Mutating a minibinder against an ADF-H domain-containing protein

The target is an ADF-H domain-containing protein from Agaricomycotina.

Target sequence: MSRTVDIPQDVLDALKQFRFKNSKGTTAISVKIIKNSLTMAVDEEFEGQSIEEIAEELPENAPRYVLLSHELKHKDGRISYPLLLINWAPTTSPIELMTLHASSLSYFQQVSETAKVLEARDGAEGLTTEAVDEKLLSH

Starting binder sequence: QSAIESLADSFAKFIYEEGKNWSLEEYEKQLKVLKRLFFQILKGKYSKEEIEKVWKKYEEKYKKKWLEDYKKRNQ

Predicted structure:
Amino acid sequence: MSRTVDIPQDVLDALKQFRFKNSKGTTAISVKIIKNSLTMAVDEEFEGQSIEEIAEELPENAPRYVLLSHELKHKDGRISYPLLLINWAPTTSPIELMTLHASSLSYFQQVSETAKVLEARDGAEGLTTEAVDEKLLSH
Amino acid sequence: QSAIESLADSFAKFIYEEGKNWSLEEYEKQLKVLKRLFFQILKGKYSKEEIEKVWKKYEEKYKKKWLEDYKKRNQ
Repeated sequence: MSRTVDIPQDVLDALKQFRFKNSKGTTAISVKIIKNSLTMAVDEEFEGQSIEEIAEELPENAPRYVLLSHELKHKDGRISYPLLLINWAPTTSPIELMTLHASSLSYFQQVSETAKVLEARDGAEGLTTEAVDEKLLSH
Repeated sequence: QSAIESLADSFAKFIYEEGKNWSLEEYEKQLKVLKRLFFQILKGKYSKEEIEKVWKKYEEKYKKKWLEDYKKRNQ
């Protein structure tokens, strides 16, 4: 059986452009599943916003894959822009979308080439700069 | 495990995990919603009889465990 949810070429291209963009500061791109077509689509791009501001703009009752390039300041003063996959999956989301989202997570992770995943099931309270920094600085 | 079986397993497992605190009524309601989605995904690819057989296998697998957990919560 082929993959249940397809990632169309325009989404693949957008993810690739995001990974290779030379952007300063924290940036993000969100991707959603469209149930009726069983495809993914780019939902929104974020630039010039804090983690907390991005979290307030994410839907309270629908899941998203959020690929984040975060401006991380290390203790030695070095600045890096590591990638983090935020699994935005509020428990208030419709079960059909949640099931499709959960079953496609590893496929999206593979395509986005991300090593670390931050789970965000409780809405904006679970997506903070502190949580992101801790995830990126841990093993 | 075949592709259709893997899908049924993941769908039924997902409901089991998400529904750990639901009433029996809510669990059965959401299971029916997911069953409908499972059929919609697979229609035209498998016979209705095969889809039903596979779904029933994995529904029963996880419903048994869910009911055991539910009984413990209500002791």

All structures and binding outcomes here are computational predictions, and none has been measured.

Problem 1. The starting binder is the first template, the best design so far. What does the mutation I4Q in its first helix do?

Solution. It is predicted to be harmless. Neither isoleucine nor glutamine keeps a lasting contact with the target, which probably explains the indifference. The template stays.

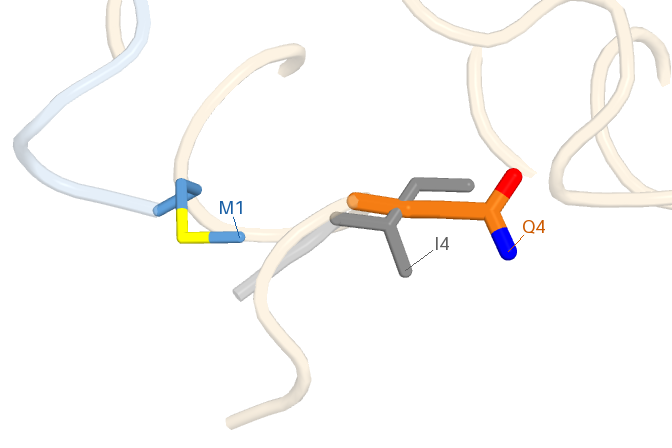
I4Q near target Met1, with the old side chain gray, the new one orange and target residues blue. Dashes in these pictures mark polar contacts in a single prediction; only those that persist from model to model count as bonds in the text.

Problem 2. How does L34K, in the binder's second helix, fare?

Solution. It is predicted to destabilize the complex severely. Leu34 rests against target Thr99, whereas the lysine variant cannot be placed reliably. Burying a charge there is probably costly. Leucine stays.

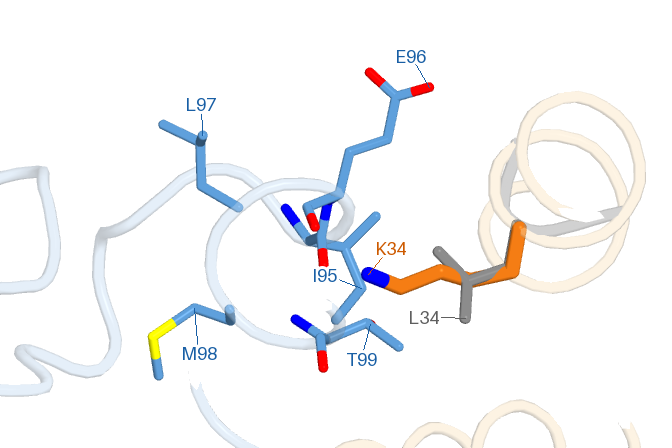
L34K laid onto the template's pose, with target Ile95, Glu96, Met98 and Thr99.

Problem 3. What happens with V33A, one binder position earlier?

Solution. The binder is more likely to bind, by the model, and V33A joins the template. Valine presses against target Ile95 and Glu96, while alanine only grazes them, and binder Gln40 gains a hydrogen bond to the backbone of target Lys35. The smaller side chain may let the helix settle more comfortably.

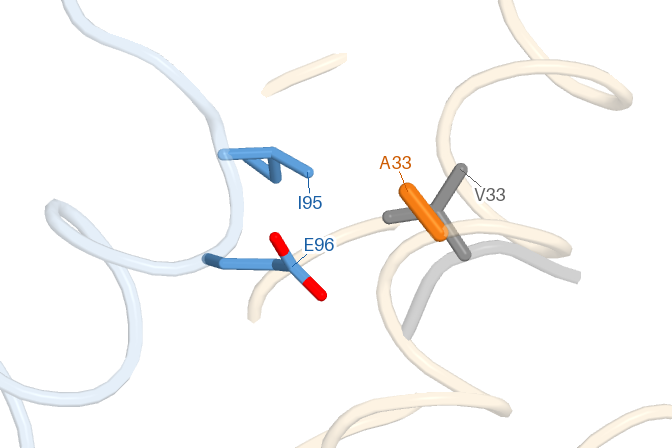
V33A beside target Ile95 and Glu96.

Problem 4. What does L37M do in the second helix?

Solution. It is predicted to be very harmful. Binder Leu37 lies against target Glu96 and Leu100, and with methionine no dependable binding arrangement emerges. Both are hydrophobic, so leucine's branched shape seems to matter. The template is unchanged.

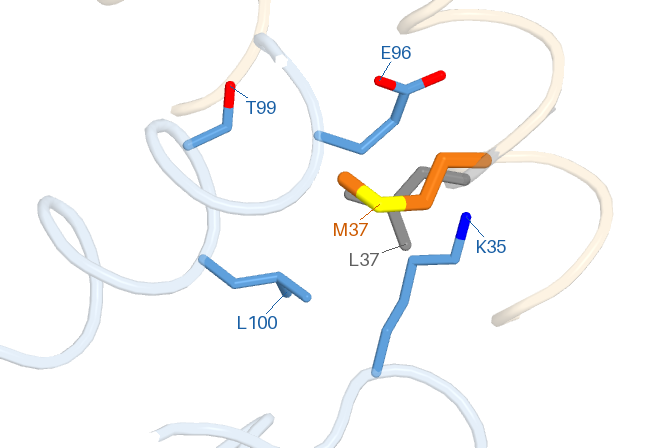
L37M with target Lys35, Glu96, Thr99 and Leu100.

Problem 5. What follows from S10E in the first helix?

Solution. This mutation is predicted to stabilize the complex and is carried forward. Binder Ser10 has no consistent partner, but glutamate forms a hydrogen bond with target Ser103. Its extra length probably brings an acceptor within reach.

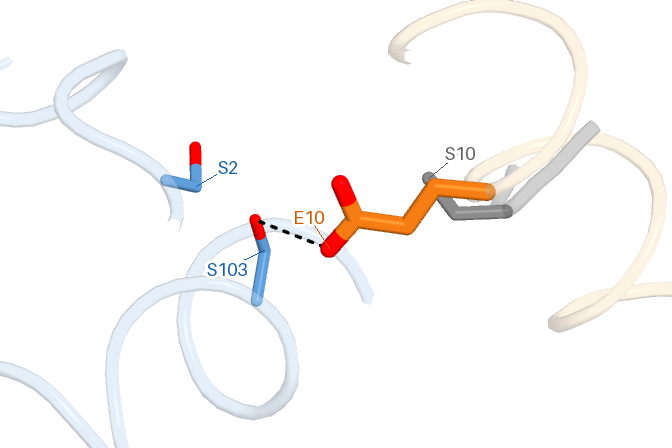
S10E with target Ser2 and Ser103.

Problem 6. How do L7Q and E18Y, both in the first helix, fare together?

Solution. By the model, binding becomes far less likely, and neither is kept. Binder Leu7 brushes target Thr4, and glutamine hydrogen-bonds to it. Binder Tyr18 hydrogen-bonds to the backbone of target Thr91 and lies against that residue, Ile95 and Met98. However, the salt bridge from binder Glu18 to target Arg121 disappears, as do the hydrogen bonds from binder Glu10 and Gln40. The losses may outweigh the new contacts, though this trial cannot separate the two mutations.

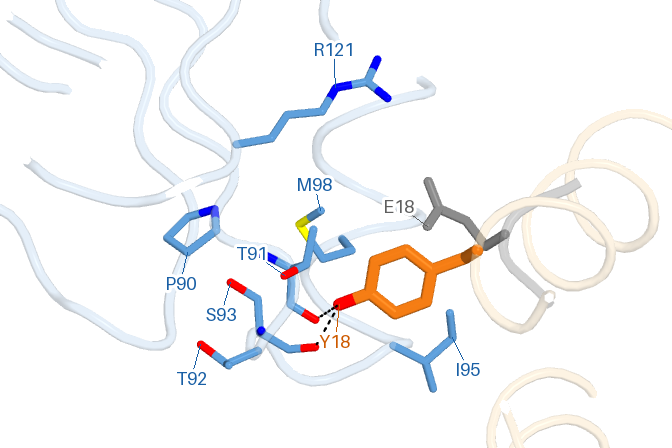
E18Y with target residues including Thr91, Ile95, Met98 and Arg121.

Problem 7. What does L34Y do in the second helix?

Solution. It is predicted to be strongly harmful and is dropped. Where binder Leu34 meets target Thr99, tyrosine leaves the binder without a trustworthy placement. The ring may be too large or its hydroxyl too polar. Together with L34K, this suggests a site suited to a compact nonpolar side chain.

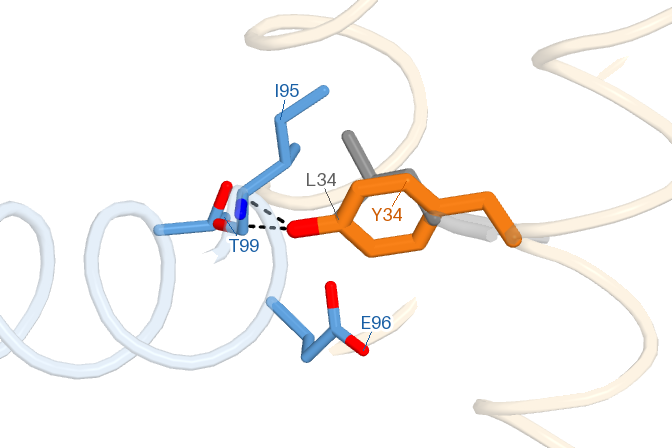
L34Y with target Ile95, Glu96 and Thr99.

Problem 8. How does R36K, also in the second helix, compare with the template?

Solution. Predicted binding is essentially unchanged. Arginine and lysine are both positive, and each only skims target Glu96, so little seems to be at stake in the swap. The template keeps Arg36.

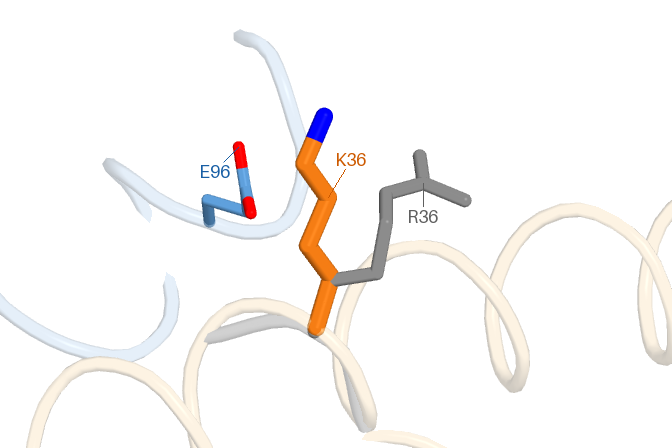
R36K beside target Glu96.

Problem 9. What is the effect of W66F in the third helix?

Solution. The model finds it harmless. Neither aromatic ring stays in contact with the target, so the interface presumably feels little difference. The template keeps Trp66.

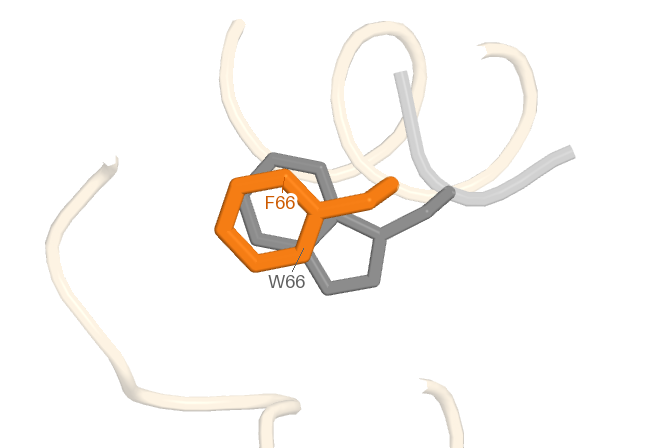
W66F, with no target residue close enough to be drawn.

Problem 10. What happens with Q40L in the second helix?

Solution. The binder is about as likely to bind as before, by the model. Its Gln40 hydrogen-bonds to the backbone of target Lys35, whereas leucine makes only glancing contact. That bond therefore looks dispensable, and is probably not the main reason for the gain with V33A. Glutamine stays.

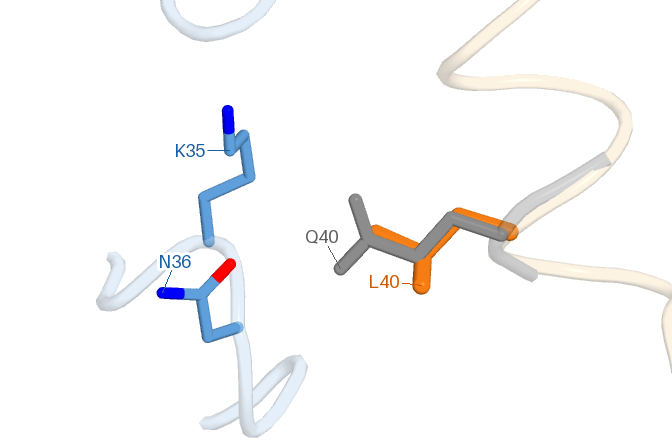
Q40L with target Lys35 and Asn36.

Problem 11. What do E10T and F11L do together in the first helix?

Solution. They are predicted to destabilize the complex greatly and are discarded. Binder Thr10 scarcely reaches target Ser103, losing glutamate's hydrogen bond. Binder Leu11 still meets target Thr99, as phenylalanine does, and binder Leu34 gains contact with target Ile95. The lost bond, the lost ring or both could be responsible.

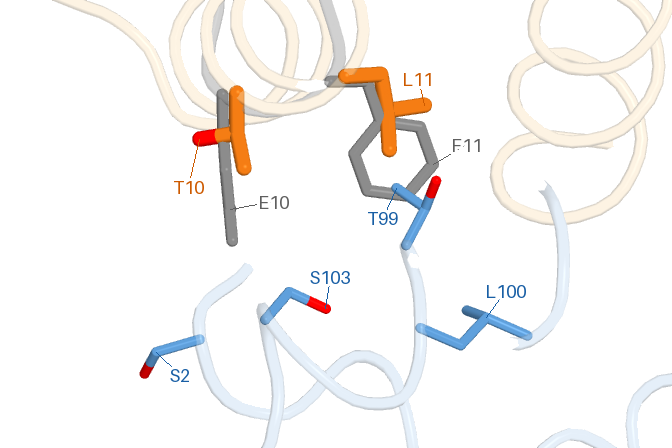
E10T and F11L with target Ser2, Thr99, Leu100 and Ser103.

Problem 12. How does F14K in the first helix fare?

Solution. The model makes this variant much less likely to bind. Binder Phe14 covers target Ile95, Met98, Thr99 and Ala102, while the lysine variant finds no convincing position. A flexible, charged chain is probably a poor substitute for a broad ring on this largely nonpolar patch. Phenylalanine stays.

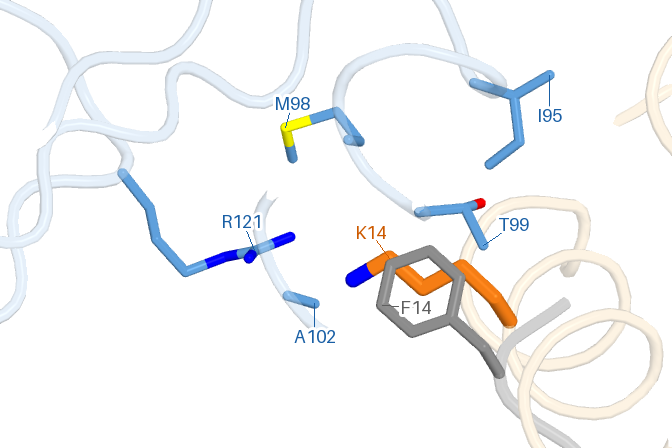
F14K with target Ile95, Met98, Thr99, Ala102 and Arg121.

Problem 13. What does E18D do, a turn further along the helix?

Solution. It is predicted to be very harmful, so the template keeps Glu18. Both glutamate and aspartate form a salt bridge with target Arg121, so the contacts do not explain the result. Possibly the shorter side chain reaches its partner only at some cost to the overall fit.

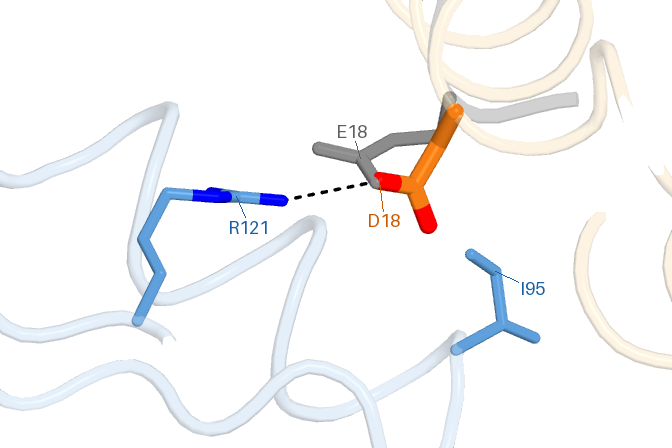
E18D with target Ile95 and Arg121.

Problem 14. What follows from I41T in the second helix?

Solution. A large destabilization of the complex is predicted. Binder Ile41 sits against target Thr4 and Leu38, but threonine keeps only the Thr4 contact. The hydrogen bonds from binder Glu10 and Gln40 also vanish. Isoleucine's nonpolar bulk may anchor this end of the helix and so position other contacts. It is retained.

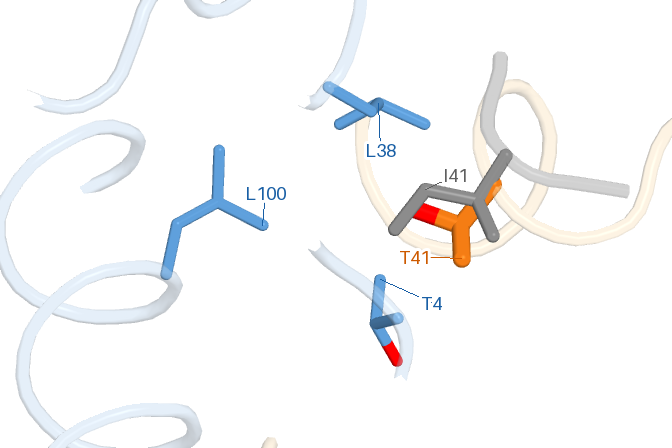
I41T with target Thr4, Leu38 and Leu100.

Problem 15. What is the effect of L7Y in the first helix?

Solution. Binding is far less likely, by the model, and the template keeps Leu7. Leucine lightly touches target Thr4, and tyrosine lightly touches target Ser2 as well, but binder Glu10 loses its hydrogen bond to target Ser103. The larger ring may nudge the helix out of place. That bond is also lost in the variant containing L7Q, hinting that position 7 matters more than its faint contact suggests.

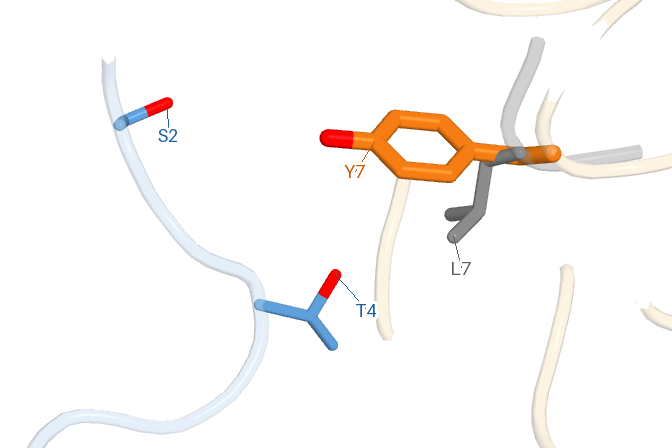
L7Y beside target Ser2 and Thr4.

Problem 16. How do F11Q in the first helix and I41V in the second fare together?

Solution. The pair is predicted to be severely harmful and is not kept. In the template, Phe11 meets target Thr99, and Ile41 meets target Thr4 and Leu38. The variant has no reliable placement. Both mutations remove nonpolar surface, a plausible cause, but their shares cannot be told apart.

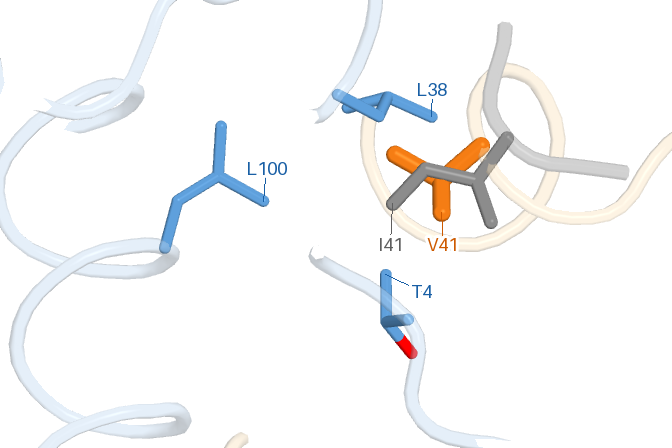
I41V with target Thr4, Leu38 and Leu100.

Problem 17. What happens with S6Q in the first helix and L34V in the second?

Solution. Together they are predicted to stabilize the complex, and both enter the template. Binder position 6 has no persistent target contact before or after. Binder Val34 keeps leucine's contact with target Thr99 and adds target Ile95. Binder Leu37 also gains target Thr99, while the hydrogen bond from binder Gln40 is lost. A compact nonpolar residue may let the helix sit closer, consistent with the lysine and tyrosine results, but no variant isolates L34V from S6Q.

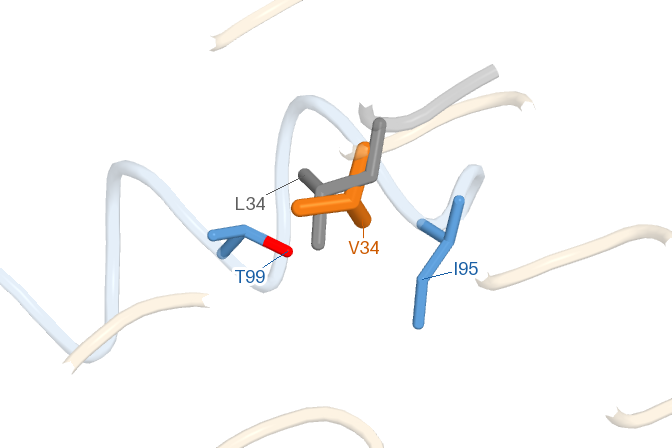
L34V with target Ile95 and Thr99.

The best design carries S6Q, S10E, V33A and L34V, and by the model it is far more likely to bind than the starting binder.

Final binder sequence: QSAIEQLADEFAKFIYEEGKNWSLEEYEKQLKAVKRLFFQILKGKYSKEEIEKVWKKYEEKYKKKWLEDYKKRNQ

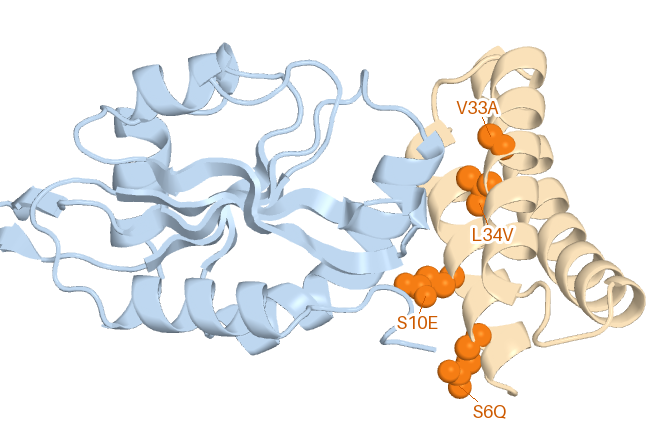
The whole final complex, with the target pale blue, the binder pale orange and side chains that differ from the start as orange spheres.

The predictions favor a binder that covers the target's helical stretch from Ile95 to Ala102 with closely fitted, mostly nonpolar side chains. In the confidently modelled final interface, binder Phe11 and Phe14 meet target Thr99, with the latter also covering target Met98 and Ala102. Binder Ile15, Gln30 and Val34 gather around target Ile95, and binder Leu37 spans target Glu96, Thr99 and Leu100. Nearby, binder Ile41 meets target Thr4 and Leu38, and binder Ala3 and Leu42 contact target Met1.

The predictions also favor glutamates at binder positions 10 and 18, reaching target Ser103 and Arg121, along with a small residue at binder position 33, a compact aliphatic one at 34 and leucine at 7. They disfavor lysine at 14 or 34, tyrosine at 7 or 34, threonine at 41, and even the conservative swaps L37M and E18D. Binder positions 4, 36, 40 and 66 appear tolerant of the mutations tried.